# Mutating a nanobody against Streptomyces PqqD

The target was coenzyme PQQ synthesis protein D (PqqD) from Streptomyces.

Target sequence: MNLELPGHVSVTHTDDGGVLLDESTGEYWEINQSGAAVLRMLLEGASEQEAAQALIADLRPGEISPEGAVADIRELLAQLRAAELVVTS

Starting nanobody sequence: QVQLVESGGGLVQPGGSLRLSCAASGFSSGFFSGYQMGWFRQAPGQGLEAVAAISGSGDSTYYADSVKGRFTISRDNSKNTLYLQMNSLRAEDTAVYYCAAGRSQFFVSASLFDYWGQGTLVTVSS

Co-folded model of the target and the binder:
């Protein structure tokens, strides 16, 4: 997928994950380490399936199913789009 | 219906410790472990602040800078319970503390938490 940050949105990495800053509104959005990693992969061109596999590999066995990981990533994307923090092309 | 009930609040002296618990029930379409849990607080006259959050698995955590090194979030998925261990308490930690649950495993913004407890008051005073 072709996921991008709009020009008014920036990402800063922190020890505990990351922060997305919407410079047009002054709002910022805190994300945890897993969310920052998934977002980075998607911005680098990974598929939802590839990001889901990486998420599963970072969790204990049996903690989440492959279908659950994809659903979590799709929910992340829906939330990012609703907040206008990402665009797809 | 999902219910979140906080307990463990009270009056404590500066430098003291307190452990908050949040009992969760009624997760009909998903297990407790499918939700990110968070502690939020609101001091008098202030906005709502994210204090700490923990992923459904317990493997990812978030802490506000103001509480790092003093507070520890944890969860026991077999008991449907969320905890906040609060050490080295300060007067500025005085607030109503809320337990919250959300479907996002990644965001810690309050607007993305769907279920909220009623709150428990923590007062840090000499």
């Amino acid at each position: 997928m072709n996921l991008e940050l709009p020009g008014h949105v920036s990402v800063t990495h922190t020890d505990d994950g990351g922060v997305l800053l919407d410079e047009s509104t002054g709002e910022y959005w805190e994300i945890n380490q897993s969310g920052a990693a998934v977002l980075r992969m998607l911005l680098e061109g990974a598929s939802e399936q590839e990001a889901a596999q990486a998420l599963i590999a970072d969790l204990r066995p049996g903690e989440i199913s492959p279908e659950g990981a994809v659903a979590d990533i799709r929910e992340l994307l829906a939330q990012l789009r609703a907040a206008e923090l990402v665009v797809t092309s | 219906q999902v219910q979140l009930v906080e307990s463990g609040g009270g009056l404590v002296q500066p430098g003291g410790s307190l452990r908050l618990s949040c009992a969760a029930s009624g997760f009909s379409s998903g297990f407790f472990s499918g939700y990110q849990m968070g502690w939020f607080r609101q001091a008098p006259g202030q906005g709502l602040e994210a204090v700490a959050a923990i992923s459904g698995s317990g493997d990812s955590t978030y802490y506000a800078d103001s509480v790092k090194g003093r507070f520890t979030i944890s969860r026991d998925n077999s008991k449907n319970t969320l905890y906040l261990q609060m050490n080295s308490l300060r007067a500025e930690d005085t607030a109503v503390y809320y337990c919250a649950a959300g479907r996002s495993q990644f965001f810690v913004s309050a607007s993305l938490f769907d279920y909220w407890g009623q709150g428990t008051l923590v007062t840090v005073s000499s």

All structures and outcomes below were predicted by computation, and none was tested in an experiment.

## 1. Glutamine 36 to tyrosine

Mutating glutamine 36 to tyrosine in CDR1 was predicted to reduce affinity. The glutamine had only grazed the target's Asn32, and the tyrosine design could not be placed reliably on the target. The bulky ring may have fitted poorly beside that polar loop residue. The starting design was kept.

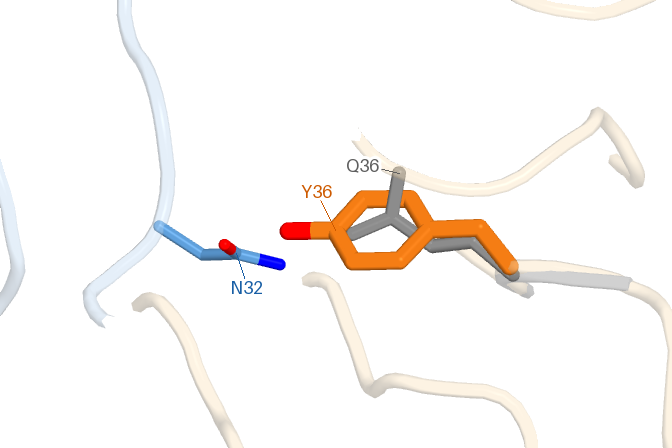
Glutamine 36 to tyrosine, laid onto the earlier pose near target Asn32, with the old side chain gray, the new one orange and the target blue. Throughout, dashed lines are the polar contacts of just the one model drawn; a bond that most other predictions lack is treated as absent in the text.

## 2. Phenylalanine 107 to histidine

Changing phenylalanine 107 to histidine in CDR3 left the nanobody a weaker predicted binder. The phenyl ring had sat in a largely hydrophobic patch formed by the target's Trp29, Ile31, Leu76, Gln79 and Leu80. No dependable pose emerged with histidine, whose more polar ring probably suited that surface less well. The mutation was dropped.

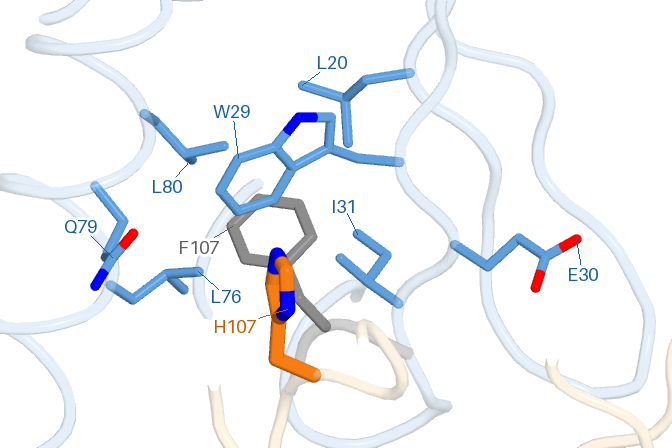
Phenylalanine 107 to histidine, among target residues including Trp29, Ile31, Leu76 and Leu80.

## 3. Serine 60 to asparagine

Versus the best design so far, serine 60 to asparagine in CDR2 was predicted to bind about equally well. The serine had hydrogen-bonded to the target's Ser34. Asparagine can also donate and accept hydrogen bonds, but the pose was too uncertain to show whether it took over that role. Serine stayed.

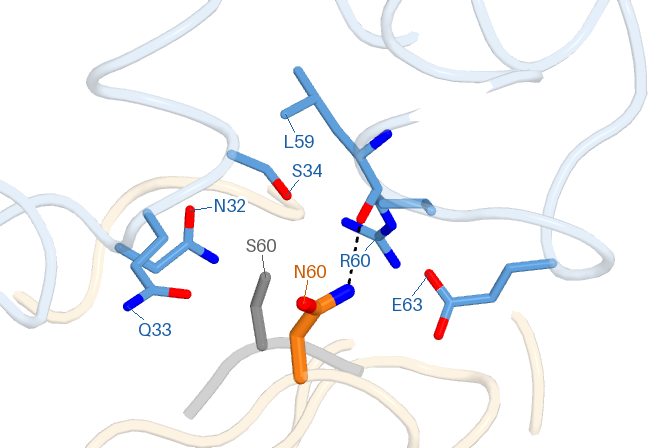
Serine 60 to asparagine, with nearby target residues including Asn32, Gln33 and Ser34.

## 4. Serine 104 to arginine

In the model, serine 104 to arginine seemed unfavorable to binding. This CDR3 serine had made a hydrogen bond to Gln79 on a target helix. The arginine design had no trustworthy pose, so a poor fit of the long, charged side chain was only a possible explanation. It was not carried forward.

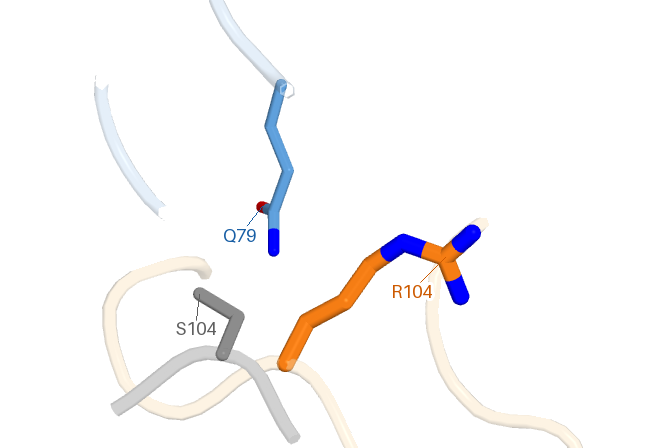
Serine 104 to arginine, beside target Gln79.

## 5. Serine 109 to valine

Serine 109 to valine in CDR3 appeared to improve predicted binding. Both side chains rested against the target's Trp29, but valine's methyl groups were plausibly better partners for the indole ring than a hydroxyl. Elsewhere, the binder's Thr61 gained backbone and side-chain hydrogen bonds with target Gln33, while its Ser104 lost the bond to target Gln79, so the benefit may not have been purely local. This became the best design so far.

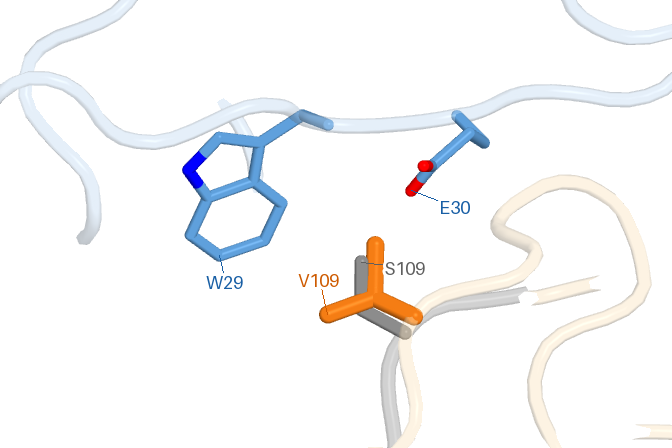
Serine 109 to valine, next to target Trp29 and Glu30.

## 6. Leucine 112 to tyrosine

With leucine 112 to tyrosine in CDR3, the computed interface was likely far worse than that of the best design so far. The leucine had only brushed the target's Trp29 and Gln79, and the tyrosine design found no convincing placement. A larger, more polar side chain may have been hard to accommodate, though such light contacts did not explain the size of the loss. Leucine was retained.

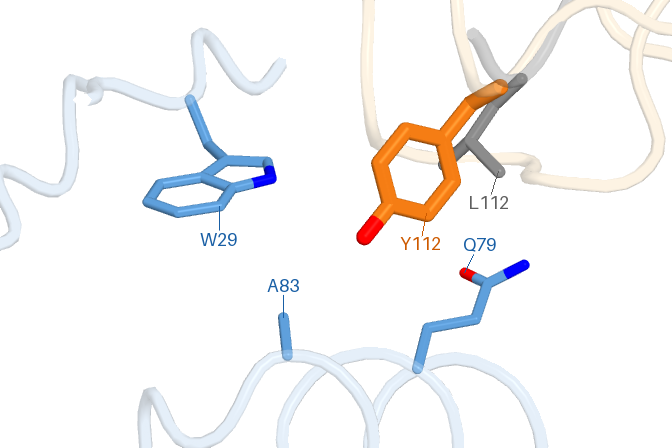
Leucine 112 to tyrosine, with target Trp29, Gln79 and Ala83.

## 7. Phenylalanine 31 to threonine

Incorporating the CDR1 mutation phenylalanine 31 to threonine was predicted to leave affinity about the same. Neither residue made lasting contact with the target, which probably explained why so large a change in size and polarity was tolerated. The mutation was not adopted.

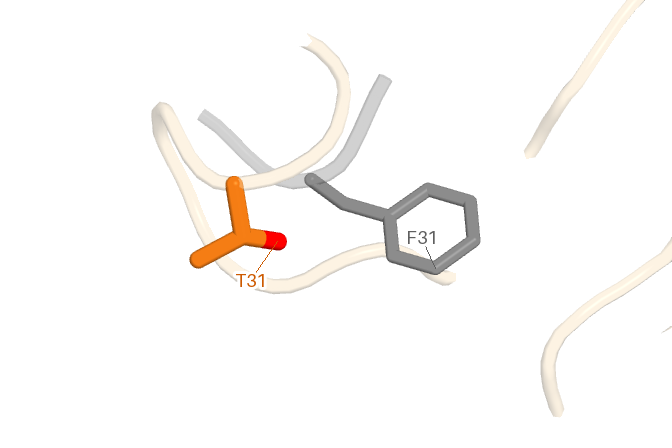
Phenylalanine 31 to threonine, with no target residue close enough to draw.

## 8. Serine 104 to histidine

Serine 104 to histidine made the nanobody a weaker binder in the prediction. In the best design so far, this CDR3 serine only just reached the target's Gln79, and the histidine design could not be positioned with confidence. Together with the arginine result, this suggested a preference for a small side chain here. Serine remained.

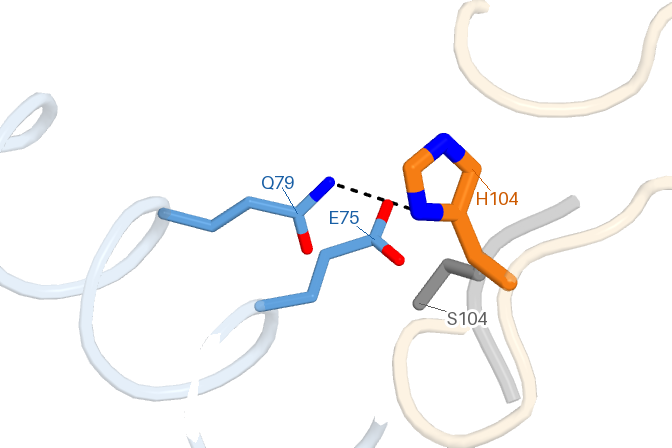
Serine 104 to histidine, near target Glu75 and Gln79.

## 9. Phenylalanine 107 to asparagine

Compared with the best design so far, phenylalanine 107 to asparagine was predicted to bind far worse. It removed the CDR3 ring that lay against the target's Trp29, Ile31, Leu76, Gln79 and Leu80, and left no reliable pose. A small polar amide presumably covered little of this patch and was costly to bury, in line with the histidine result. The design was set aside.

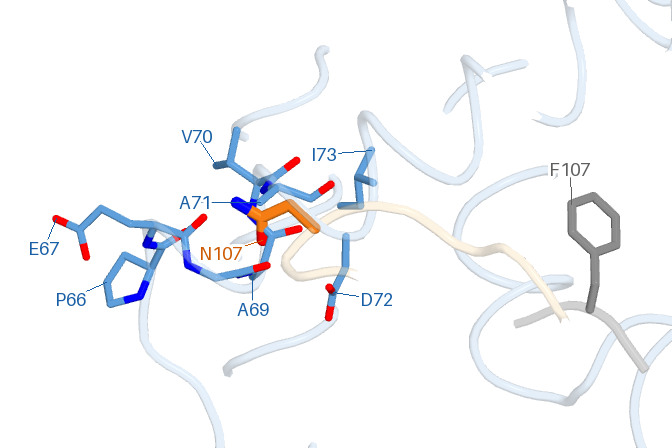
Phenylalanine 107 to asparagine, laid onto the earlier pose, with target residues Pro66 through Ile73.

## 10. Threonine 61 to leucine

Placed in the best design so far, threonine 61 to leucine in CDR2 seemed favorable to modelled binding. The side-chain hydrogen bond to the target's Gln33 disappeared with the hydroxyl, but the backbone bonds to that residue persisted. Nearby, the binder's framework Tyr63 gained a backbone-to-backbone hydrogen bond with target Asp16. Backbone alignment therefore seemed to matter more here than the hydroxyl did. Leu61 was carried forward with Val109.

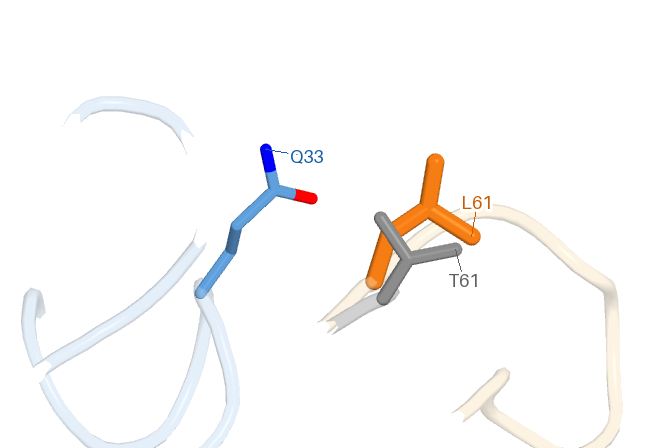
Threonine 61 to leucine, beside target Gln33.

## 11. Serine 57 to tyrosine

Serine 57 to tyrosine in CDR2 appeared to impair predicted binding. The serine had lain against the target's Glu63, hydrogen-bonding to it through both backbone and side chain. Tyrosine instead reached target Leu55, Leu59 and Ile64 and hydrogen-bonded to Asp72, while binder Ser104 regained its bond to target Gln79.

However, the binder's Leu61 and Tyr63 lost their backbone bonds to target Gln33 and Asp16. Accommodating the ring may have shifted the nanobody, costing more than the new contacts returned. Serine was kept.

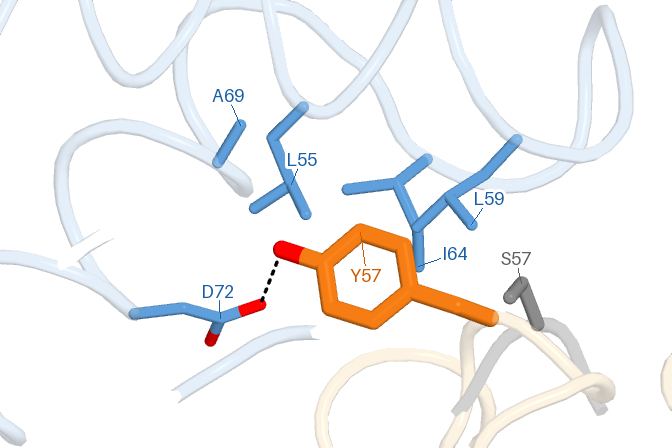
Serine 57 to tyrosine, with the old binder laid onto the new pose, near target Leu55, Leu59, Ile64, Ala69 and Asp72.

## 12. Phenylalanine 106 to leucine

For phenylalanine 106 to leucine in CDR3, the modelled interface was likely much poorer than that of the best design so far. The phenylalanine had nestled against the target's helical residues Ser34, Gly35, Leu55, Asp72 and Leu76, while its backbone paired with that of target Asn32. The leucine design gave no dependable pose. Glycine leaves room on a helix surface for a flat ring, and leucine probably could not fill that space as well. The mutation was discarded.

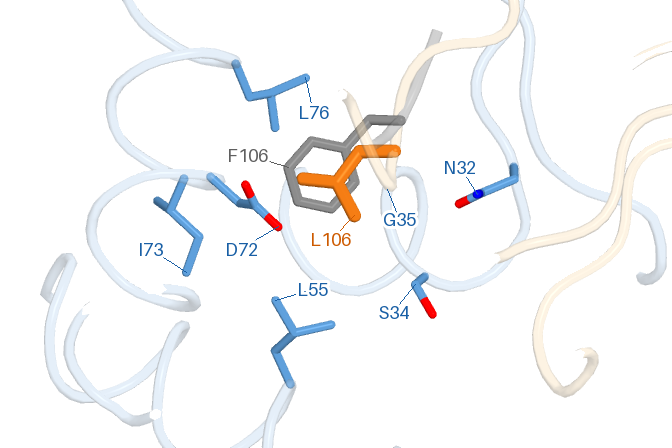
Phenylalanine 106 to leucine, among target residues including Ser34, Gly35, Leu55 and Leu76.

## 13. Alanine 110 to threonine

Mutating alanine 110 to threonine in CDR3 was predicted to reduce affinity sharply. Neither residue touched the target consistently, so the contacts offered no explanation. The branched side chain might have disturbed the shape of the loop. Alanine stayed.

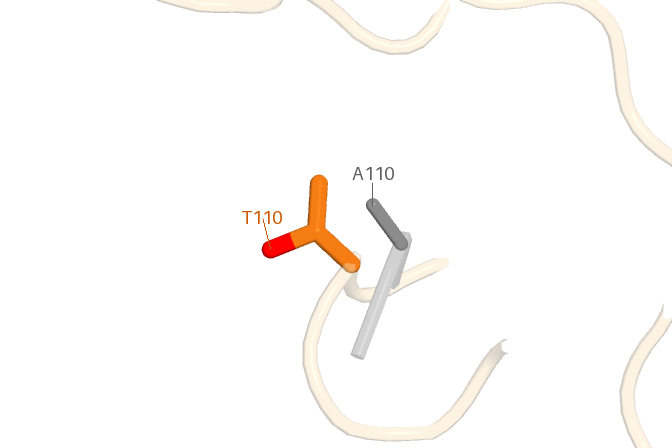
Alanine 110 to threonine, with no target residue near enough to show.

## 14. Leucine 112 to serine

Leucine 112 to serine left the nanobody a much weaker predicted binder. The CDR3 leucine had made only glancing contact with the target's Gln79, and serine made no persistent contact at all. The backbone bond between binder Tyr63 and target Asp16 was also lost. Since tyrosine had fared badly too, leucine's size and hydrophobicity may have helped hold CDR3 in position. It was again retained.

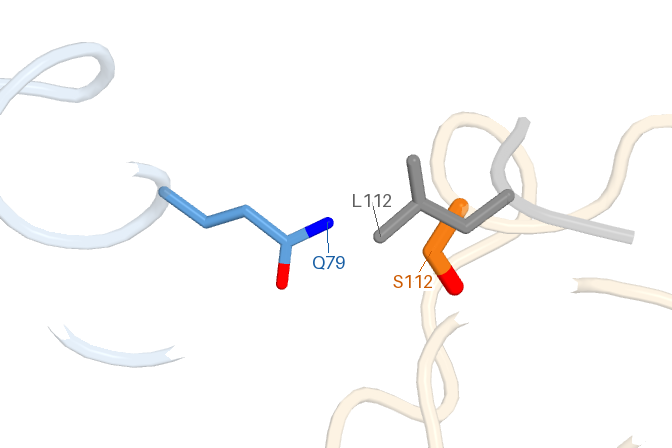
Leucine 112 to serine, near target Gln79.

## 15. Phenylalanine 106 to isoleucine

Against the best design so far, phenylalanine 106 to isoleucine was computed to bind far worse. Without the CDR3 ring that had fitted against the target's Ser34, Gly35, Leu55, Asp72 and Leu76, the pose was again uncertain. Both aliphatic replacements suggested that hydrophobicity alone was insufficient and that the ring's size or flatness mattered. Phenylalanine was kept.

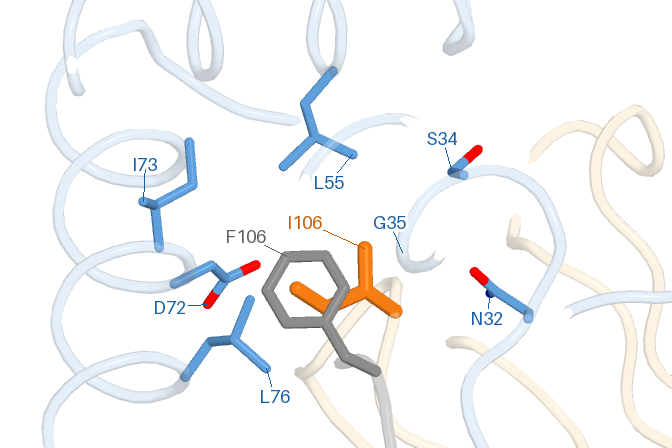
Phenylalanine 106 to isoleucine, with target residues including Asn32, Gly35, Leu55 and Asp72.

## 16. Phenylalanine 107 to leucine

Introduced into the best design so far, phenylalanine 107 to leucine in CDR3 seemed favorable to predicted binding. Leucine kept the contacts with the target's Trp29, Ile31, Leu76, Gln79 and Leu80, and the binder's neighboring Phe106 now also reached target Ile73. Unlike histidine and asparagine, leucine preserved a nonpolar surface, and its smaller size may have let the loop settle closer. The mutation was adopted.

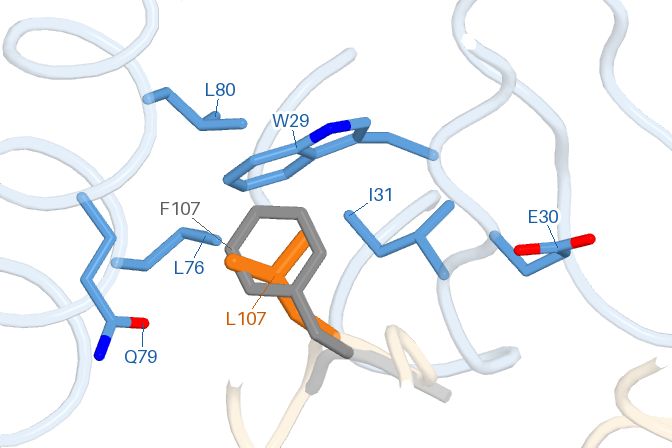
Phenylalanine 107 to leucine, among target Trp29, Glu30, Ile31, Leu76, Gln79 and Leu80.

## The final design

The best design overall combined serine 109 to valine, threonine 61 to leucine and phenylalanine 107 to leucine. It was predicted to bind far better than the starting nanobody, and its interface was modelled with confidence.

Final sequence: QVQLVESGGGLVQPGGSLRLSCAASGFSSGFFSGYQMGWFRQAPGQGLEAVAAISGSGDSLYYADSVKGRFTISRDNSKNTLYLQMNSLRAEDTAVYYCAAGRSQFLVVASLFDYWGQGTLVTVSS

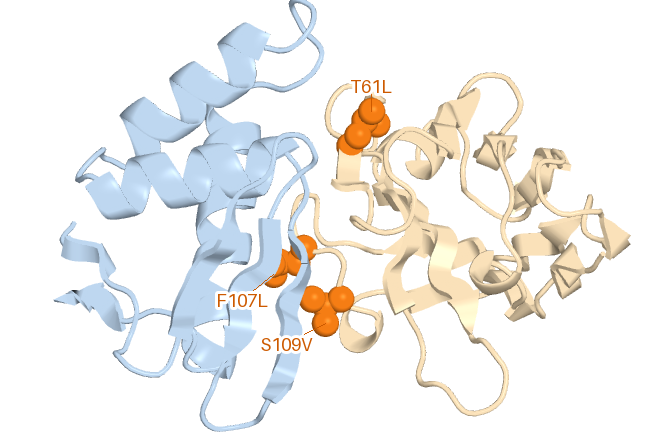
The final complex, with the target pale blue, the binder pale orange and the mutated side chains Leu61, Leu107 and Val109 as orange spheres.

## What the predictions favored against PqqD

The predictions favored a hydrophobic CDR3 with a particular shape at each position. Binder position 106 did best with phenylalanine, set against the target's Gly35, Leu55, Ile73 and Leu76. Position 107 called for a nonpolar side chain in the patch around target Trp29, Ile31 and Leu80, with leucine preferred to phenylalanine. At 109, valine suited target Trp29 better than serine did.

Backbone hydrogen bonds framed this packing, joining binder Phe106, Val108, Leu61 and Tyr63 to target Asn32, Glu30, Gln33 and Asp16, respectively. The binder's Gln36 and Ser60 added hydrogen bonds around target Asn32, and its Lys68, which was never varied, formed a salt bridge with target Asp16.

In the binder, the predictions disfavored aliphatic replacements at 106, polar residues at 107 and bulkier side chains at 36, 57 and 104. They also favored leaving Ala110 and Leu112 alone: little or no contact with the target did not make a position safe to mutate.